# Changing a minibinder against a Leptospira weilii protein

The target is an Immunity protein 35 domain-containing protein from Leptospira weilii, or possibly one domain of it.

Target sequence: MDLIAATEVAKQFIARQNTHDLALNGIPLEHGHVFSFNYNSAKYLSTNKFSDMLVGHGPCLIDKSTEEVIEYGSAFSVEHAVQDYCLKMGYIKTNPT

Starting minibinder: MSLRERLRRFYERLYRKYPGNPRARRRLDDVYKKLQRFIDNGIVTSEEELEQLLEKVEKYVSQ

Predicted starting complex, target first:
């Protein structure tokens, strides 16, 4: 899966939400086994006013092998979400004994 | 008063407002971590910006 495919997956995920006028916050970022992306209201992304921000969302990941989207909660940074997911999937390992 | 301290006072006030409401408290805890990162990373730099976000958080937590 390349960046063009990841961008299409992210756009389709946002379109399925369809409860707000949503947009991608930039282009997806590659992290080895996954891409990450963030989204918010199109209004916030155009105005940059925090009064327009949706606050309850966190980073989303796209698994490059399954092409599935995994949405994380607002407590997670991108880095923490990538680490958490990749450990759970066995893509990376904890320190051996 | 620093932005971090203003945020902490908001968190403590709102946490006490929802005793016995684990959903509201969980939402508040999650967004508190997010806003701490926003301050630390220079995304929020003024009290005016922070107050706009705190108003949004109060509505979100209570839903």
């Amino acid at each position: 899966m390349d960046l063009i495919a990841a961008t299409e997956v992210a756009k389709q995920f946002i379109a399925r939400q369809n409860t707000h006028d949503l947009a991608l916050n930039g282009i997806p970022l590659e992290h080895g086994h996954v891409f990450s992306f963030n989204y918010n209201s199109a209004k916030y992304l155009s105005t940059n006013k925090f009064s327009d921000m949706l606050v309850g969302h966190g980073p989303c990941l796209i698994d490059k092998s399954t092409e599935e989207v995994i949405e994380y909660g607002s407590a997670f940074s991108v880095e923490h979400a990538v680490q958490d997911y990749c450990l759970k999937m066995g893509y990376i390992k904890t320190n051996p004994t | 008063m620093s932005l971090r301290e203003r945020l902490r006072r908001f968190y403590e006030r709102l946490y006490r407002k929802y005793p016995g409401n684990p959903r509201a408290r969980r939402r508040l805890d999650d967004v508190y971590k997010k806003l701490q990162r926003f301050i630390d990373n220079g995304i929020v730099t003024s009290e005016e910006e922070l107050e706009q976000l705190l108003e949004k958080v109060e509505k979100y937590v209570s839903q």

Every structure here, and every gain, loss or tie, is a computed estimate rather than a measurement.

## D30Q + R37I + L53M

Binder D30 rests on target A75, and binder L53 on target F50 and M53. Binder R37 hydrogen-bonds to the target backbone at S74, A75 and F76 and lies against S77.

The calculation strongly disfavors this mutant and finds no reliable binding arrangement. Isoleucine cannot make arginine's side-chain hydrogen bonds, a plausible cost, though the other changes may contribute.

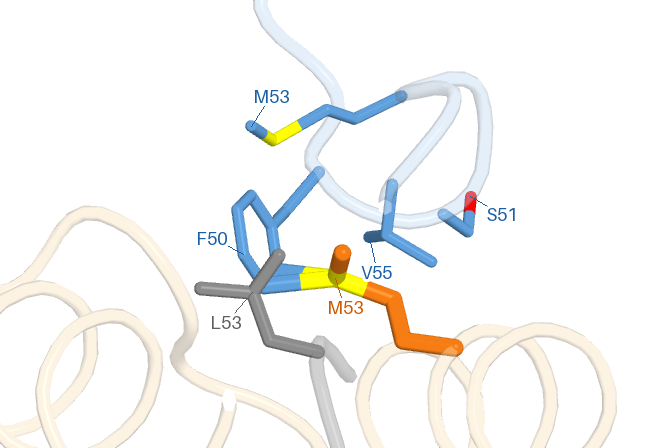
L53M near target F50, S51, M53 and V55, with the old side chain gray, the new one orange and target residues blue. Only one of the repeated predictions is pictured each time, with dashes for its possible hydrogen bonds; some don't hold up in repeat predictions, and the text doesn't count them.

## V31D

V31, in the binder's second helix, only grazes target V55 and S74.

Aspartate is heavily disfavored here, and the binder's placement becomes uncertain. The valine's faint contacts do not explain so large an effect.

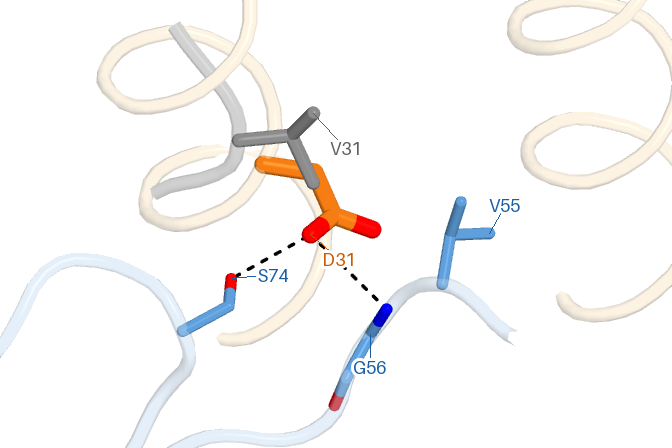
V31D beside target V55, G56 and S74.

## D30N + L53K + K56A

Besides D30 on target A75 and L53 on target F50 and M53, this mutant alters binder K56, which hydrogen-bonds to the target's S51 backbone and lies along S51 and V55.

It is disfavored by a wide margin, with no dependable model of the complex. Lysine brings charge to a greasy patch and alanine gives up a hydrogen bond, so either could be responsible.

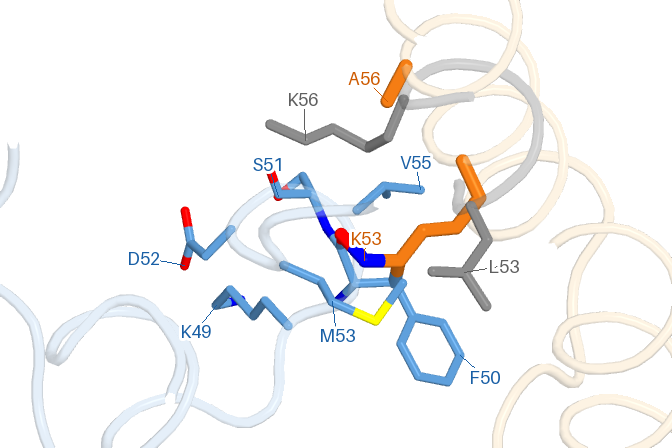
L53K and K56A with target F50, S51, M53 and V55.

## D30Y + R37Y + E49V

Binder D30 and R37 face the target loop around A75, while E49, in the third helix, leans on target F50.

The calculation strongly disfavors the trio and cannot settle on a pose. A rigid tyrosine probably cannot reproduce arginine's reach to several backbone groups, but that change is not tested alone.

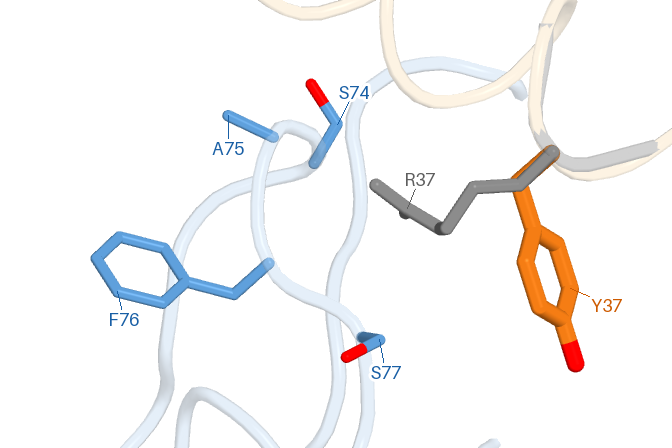
R37Y, overlaid on the parent pose, near target S74, A75, F76 and S77.

## V44I + E49Q + V57E

Binder V44, in a loop, joins E49 against target F50. Binder V57 just brushes target V55.

This combination is sharply disfavored and yields no trustworthy complex. The first two changes are chemically mild, so suspicion falls on the glutamate placed near a nonpolar valine, without proof.

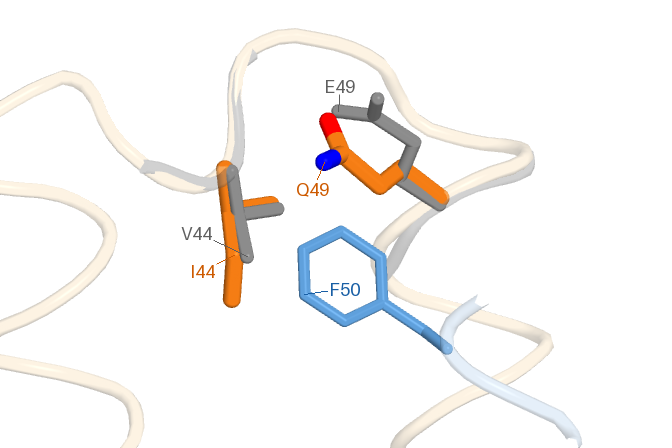
V44I and E49Q, overlaid on the parent pose, beside target F50.

## K34M

K34, in the binder's second helix, hydrogen-bonds to the backbone of target V55 and H57 and touches S74.

Methionine is favored by the calculation, and this mutant becomes the parent sequence. M34 gives up those hydrogen bonds and nestles against target M53 and S74. Binder K56 also comes to rest on target M53, while binder Q52 eases away from F50. Methionine keeps lysine's slender, flexible shape without its charge, which likely suits this partly nonpolar spot.

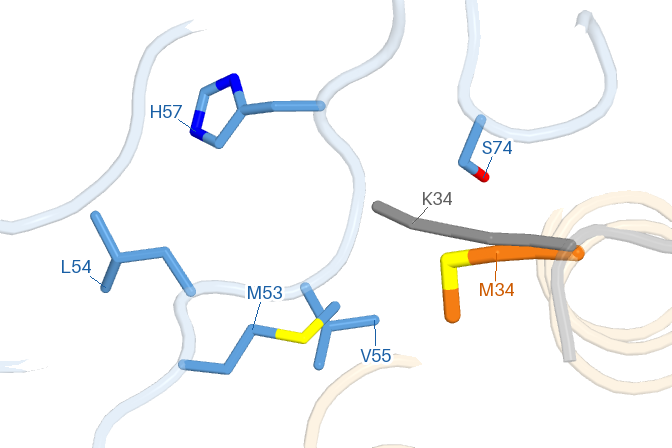
K34M among target M53, V55, H57 and S74.

## V31D with M34 in place

Binder V31, which has only glancing contact with target V55 and S74, again becomes aspartate.

The change is disfavored relative to the new parent sequence. D31 hydrogen-bonds to target S74, but binder M34 loses its contact with target M53. The new polar contact may not repay the lost packing and the cost of drawing a charge out of water.

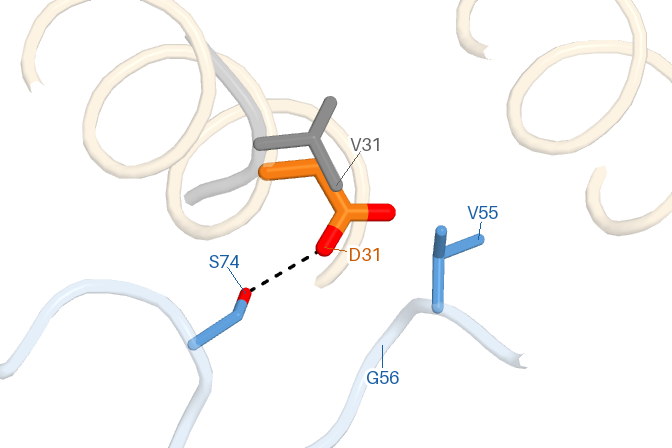
V31D next to target V55, G56 and S74.

## R37H + E49H + K56R

Binder R37 holds the target backbone from S74 to F76, and E49 touches F50. Binder K56 now hydrogen-bonds to the backbone of both S51 and M53 on the target.

The calculation comes out strongly against this mutant, leaving its docking unresolved. Histidine is much shorter than arginine, and arginine's tip is broader than lysine's, so either backbone grip could suffer.

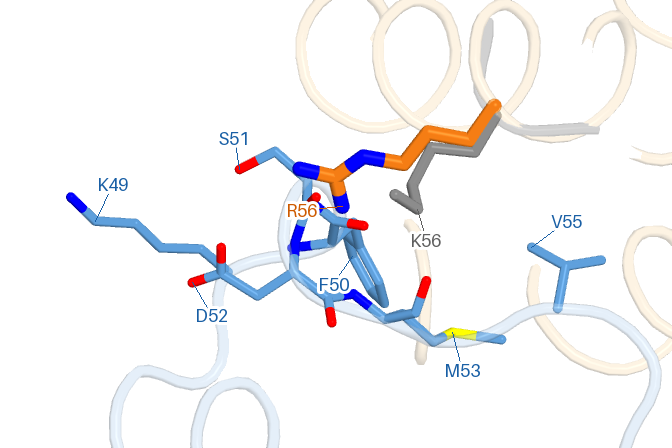
K56R, overlaid on the parent pose, near target S51, M53 and V55.

## D30N + Q52L + Y60D

Binder D30 sits on target A75, Q52 skims F50 and S51, and Y60 covers V55 and G56.

Together the changes are heavily disfavored, and no convincing pose emerges. Swapping a broad aromatic ring for a small charged group may uncover target V55, although the blame cannot be assigned.

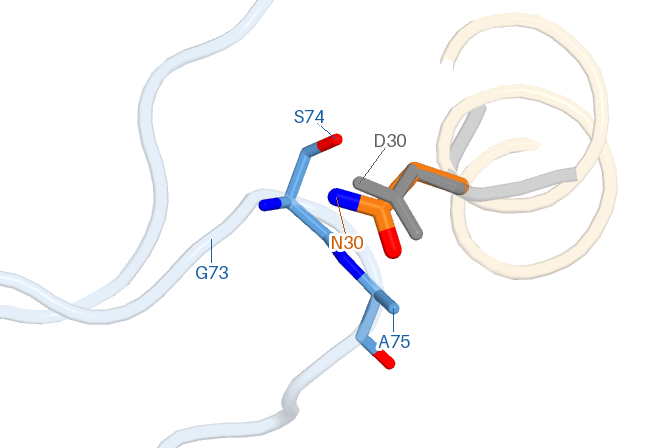
D30N, overlaid on the parent pose, by target G73, S74 and A75.

## R37M + L53N + K56G

Binder R37 and K56 both hydrogen-bond to the target's backbone, and binder L53 presses against target F50 and M53.

This set is disfavored by a large margin, with no reliable placement. It removes both hydrogen-bonding side chains, makes a greasy contact polar and puts a helix-weakening glycine in the third helix. Any of these might be enough.

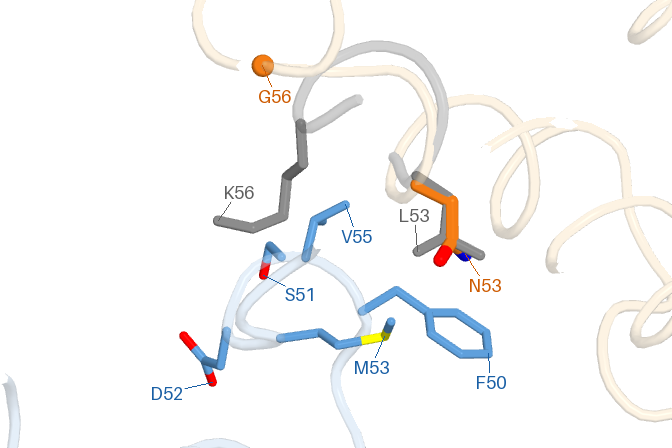
L53N and K56G, overlaid on the parent pose, with target F50, S51, M53 and V55.

## F38E + I43L + Q52F

Binder F38 lies on target M53 and I43 on target F50, while Q52 makes only light contact with F50 and S51.

The calculation strongly disfavors the mutant and offers no firm picture of the complex. A glutamate facing methionine's nonpolar side chain is a likely mismatch, though the other changes remain suspects.

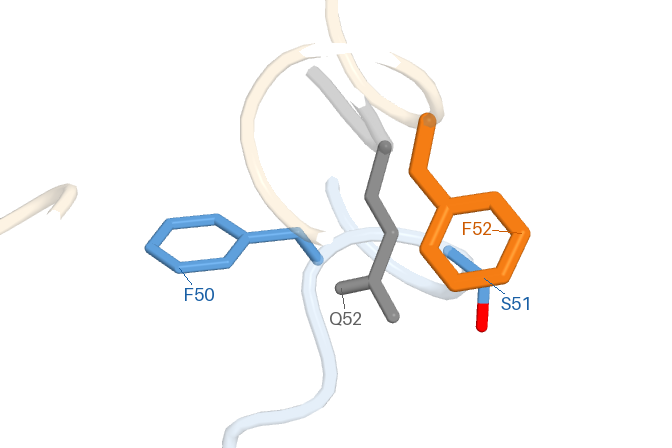
Q52F near target F50 and S51.

## Y15R + V31D + L54M

Binder V31 grazes target V55 and S74. Y15, in the first helix, and L54, in the third, have no consistent contact with the target.

The calculation favors this mutant, so all three changes enter the parent sequence. D31 hydrogen-bonds to target S74, R15 and M54 stay off the interface, and binder M34 and K56 stop packing against target M53.

Because V31D alone is disfavored on the same background, Y15R, L54M or both must make the difference. They may adjust how the binder's helices sit together, but the contacts do not reveal how.

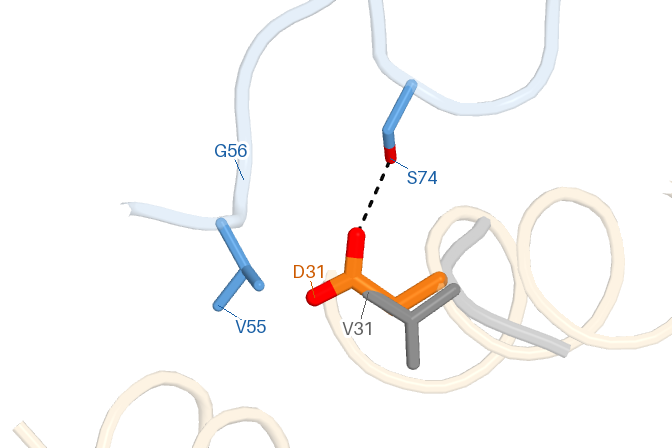
V31D with target V55, G56 and S74.

## E47D + E49A + S62G

All three positions belong to the binder's third helix. E49 leans on target F50, whereas E47 and S62 make no lasting target contact.

This trio is favored and is carried forward as the parent sequence. A49 still touches F50, and D47 and G62 remain out of contact. A small, helix-friendly alanine may suit the aromatic ring better than a charged glutamate, but no mutant isolates its contribution.

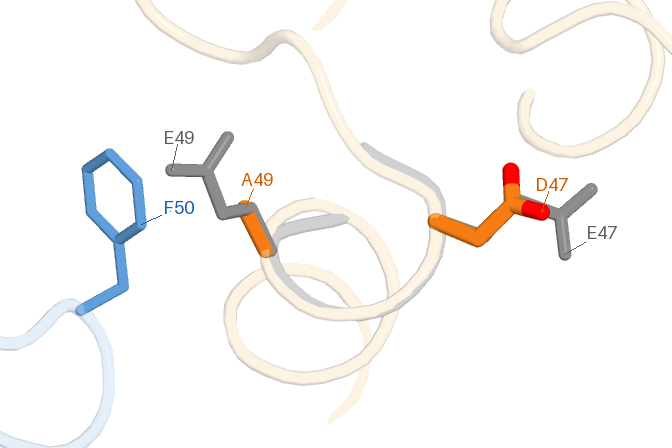
E47D and E49A, with target F50.

## D30N + A49E + Q52S

Binder D30 touches target A75, A49 meets F50, and Q52 lies at the fringe of F50 and S51.

The result is strongly disfavored, with the binder's position left in doubt. Earlier designs dock well with E49, so its return seems an incomplete explanation. Every mutant so far that replaces D30 fares badly, though always alongside other changes.

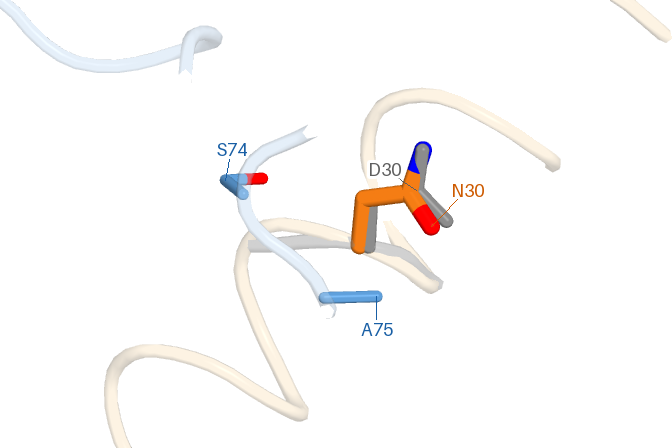
D30N, overlaid on the parent pose, near target S74 and A75.

## M34I

In the current parent sequence, binder M34 lies against target V55 and S74.

Isoleucine is heavily disfavored by the calculation. The binder adopts a different pose, in which I34 meets target Y72, F76 and D84. Branching right next to the backbone may keep isoleucine from fitting where methionine does.

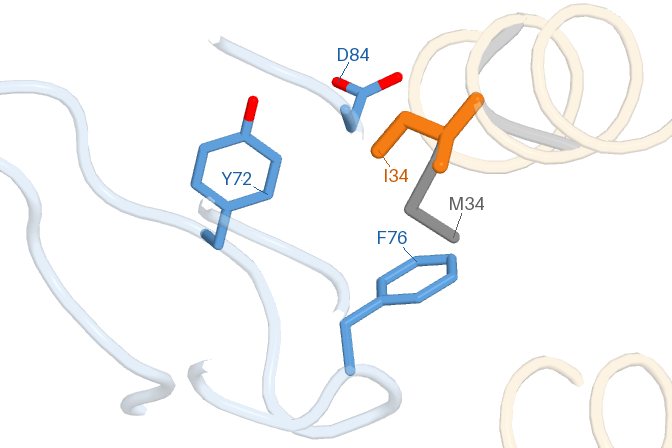
M34I with target Y72, F76 and D84, the parent binder superimposed on the mutant.

## D31A + N41E + A49Q

Binder D31 hydrogen-bonds to target S74 and, in the current parent's model, to the G56 backbone. A49 touches target F50, and N41 has no regular target partner.

The calculation disfavors this mutant by a wide margin. A31 only brushes S74, Q49 stays on F50, and E41 remains off the interface. Binder M34 shifts from target V55 to M53, K56 loses its packing on V55, and R37 loses its bond to the F76 backbone. D31 may help hold its neighbors in place in this background, though it is not changed alone.

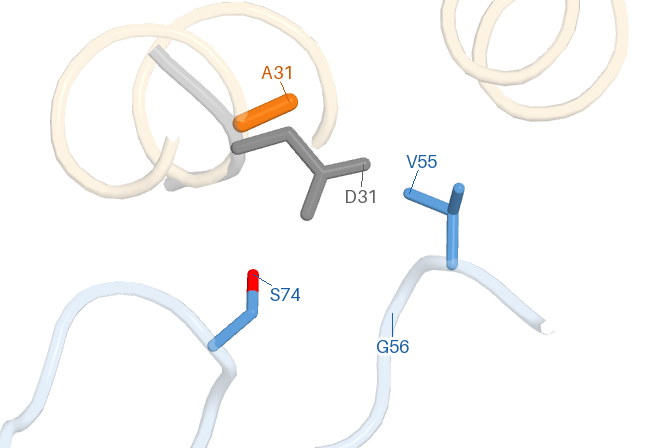
D31A beside target V55, G56 and S74.

## K56F

Binder K56 runs along target S51 and V55 and hydrogen-bonds to the backbone at S51 and M53.

Phenylalanine is strongly disfavored, and no credible pose remains. Its bulky ring cannot donate those hydrogen bonds. Since alanine, glycine and arginine here also appear only in disfavored mutants, lysine's particular reach and compact charged tip probably matter.

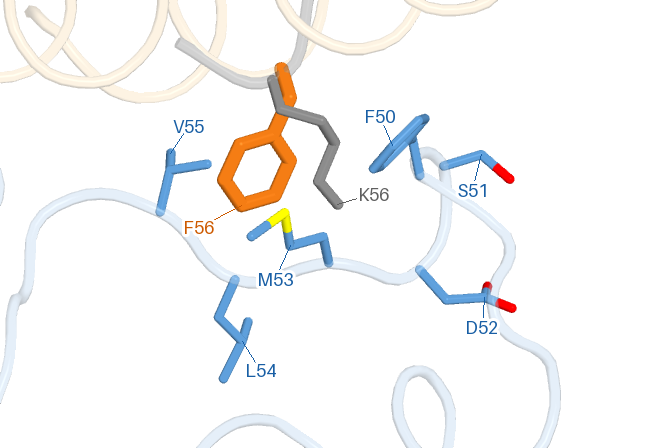
K56F, overlaid on the parent pose, with target S51, M53 and V55.

## M34L

Binder M34, resting on target V55 and S74, now becomes leucine.

The calculation sharply disfavors the swap. L34 keeps the S74 contact but loses V55. Leucine and isoleucine are both greasy, so the position seems to need methionine's unbranched reach as well as its nonpolar character.

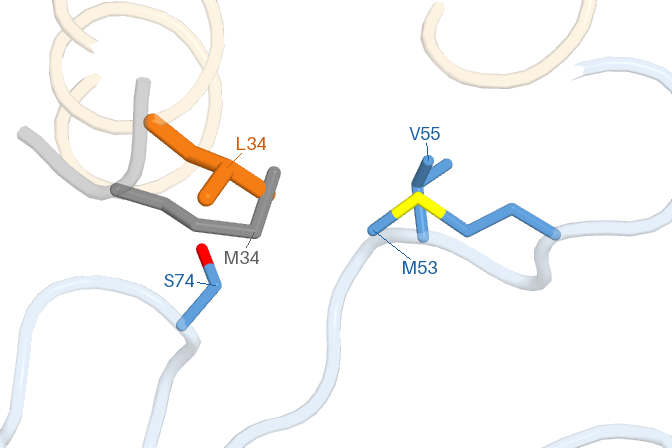
M34L near target M53, V55 and S74.

## What this target wants from a binder

The best design overall carries Y15R + V31D + K34M + E47D + E49A + L54M + S62G. The calculation favors it strongly over the start and models its interface with confidence.

Final minibinder: MSLRERLRRFYERLRRKYPGNPRARRRLDDDYKMLQRFIDNGIVTSDEALEQLMEKVEKYVGQ

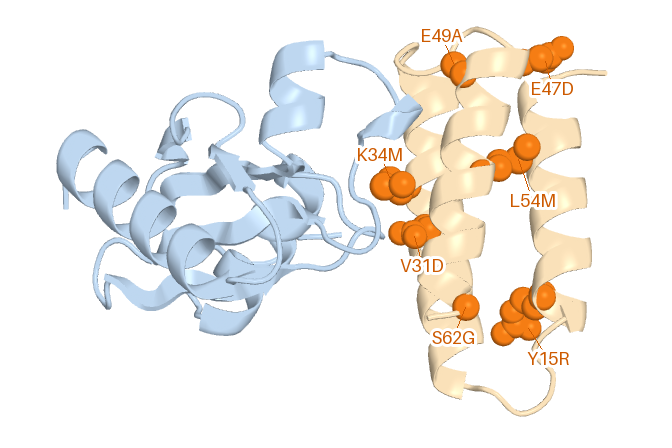
The whole final complex, with the target pale blue, the binder pale orange and side chains that differ from the start as orange spheres.

The predictions favor long hydrogen-bond donors facing the target's exposed backbone. Binder R37 serves the S74 to F76 stretch, and binder K56 serves S51 and M53. The evidence is most direct for K56, since R37 is only ever replaced in combination.

Between them, the predictions favor an unbranched, uncharged methionine at binder position 34, against target V55 and S74. Next to it, D31 bonds to target S74 and G56, but it is favored only in the company of R15 and M54. Binder D30 and K33 rest on target A75, and D30 looks safest left alone.

The remaining contacts are largely nonpolar. Binder I43, V44, A49 and L53 surround target F50, F38 covers target M53, and V57 and Y60 meet target V55. The predictions argue against branched side chains at binder position 34 and an aromatic ring at 56. More tentatively, they argue against replacing R37 or putting polar or charged groups at binder positions 38, 53, 57 and 60.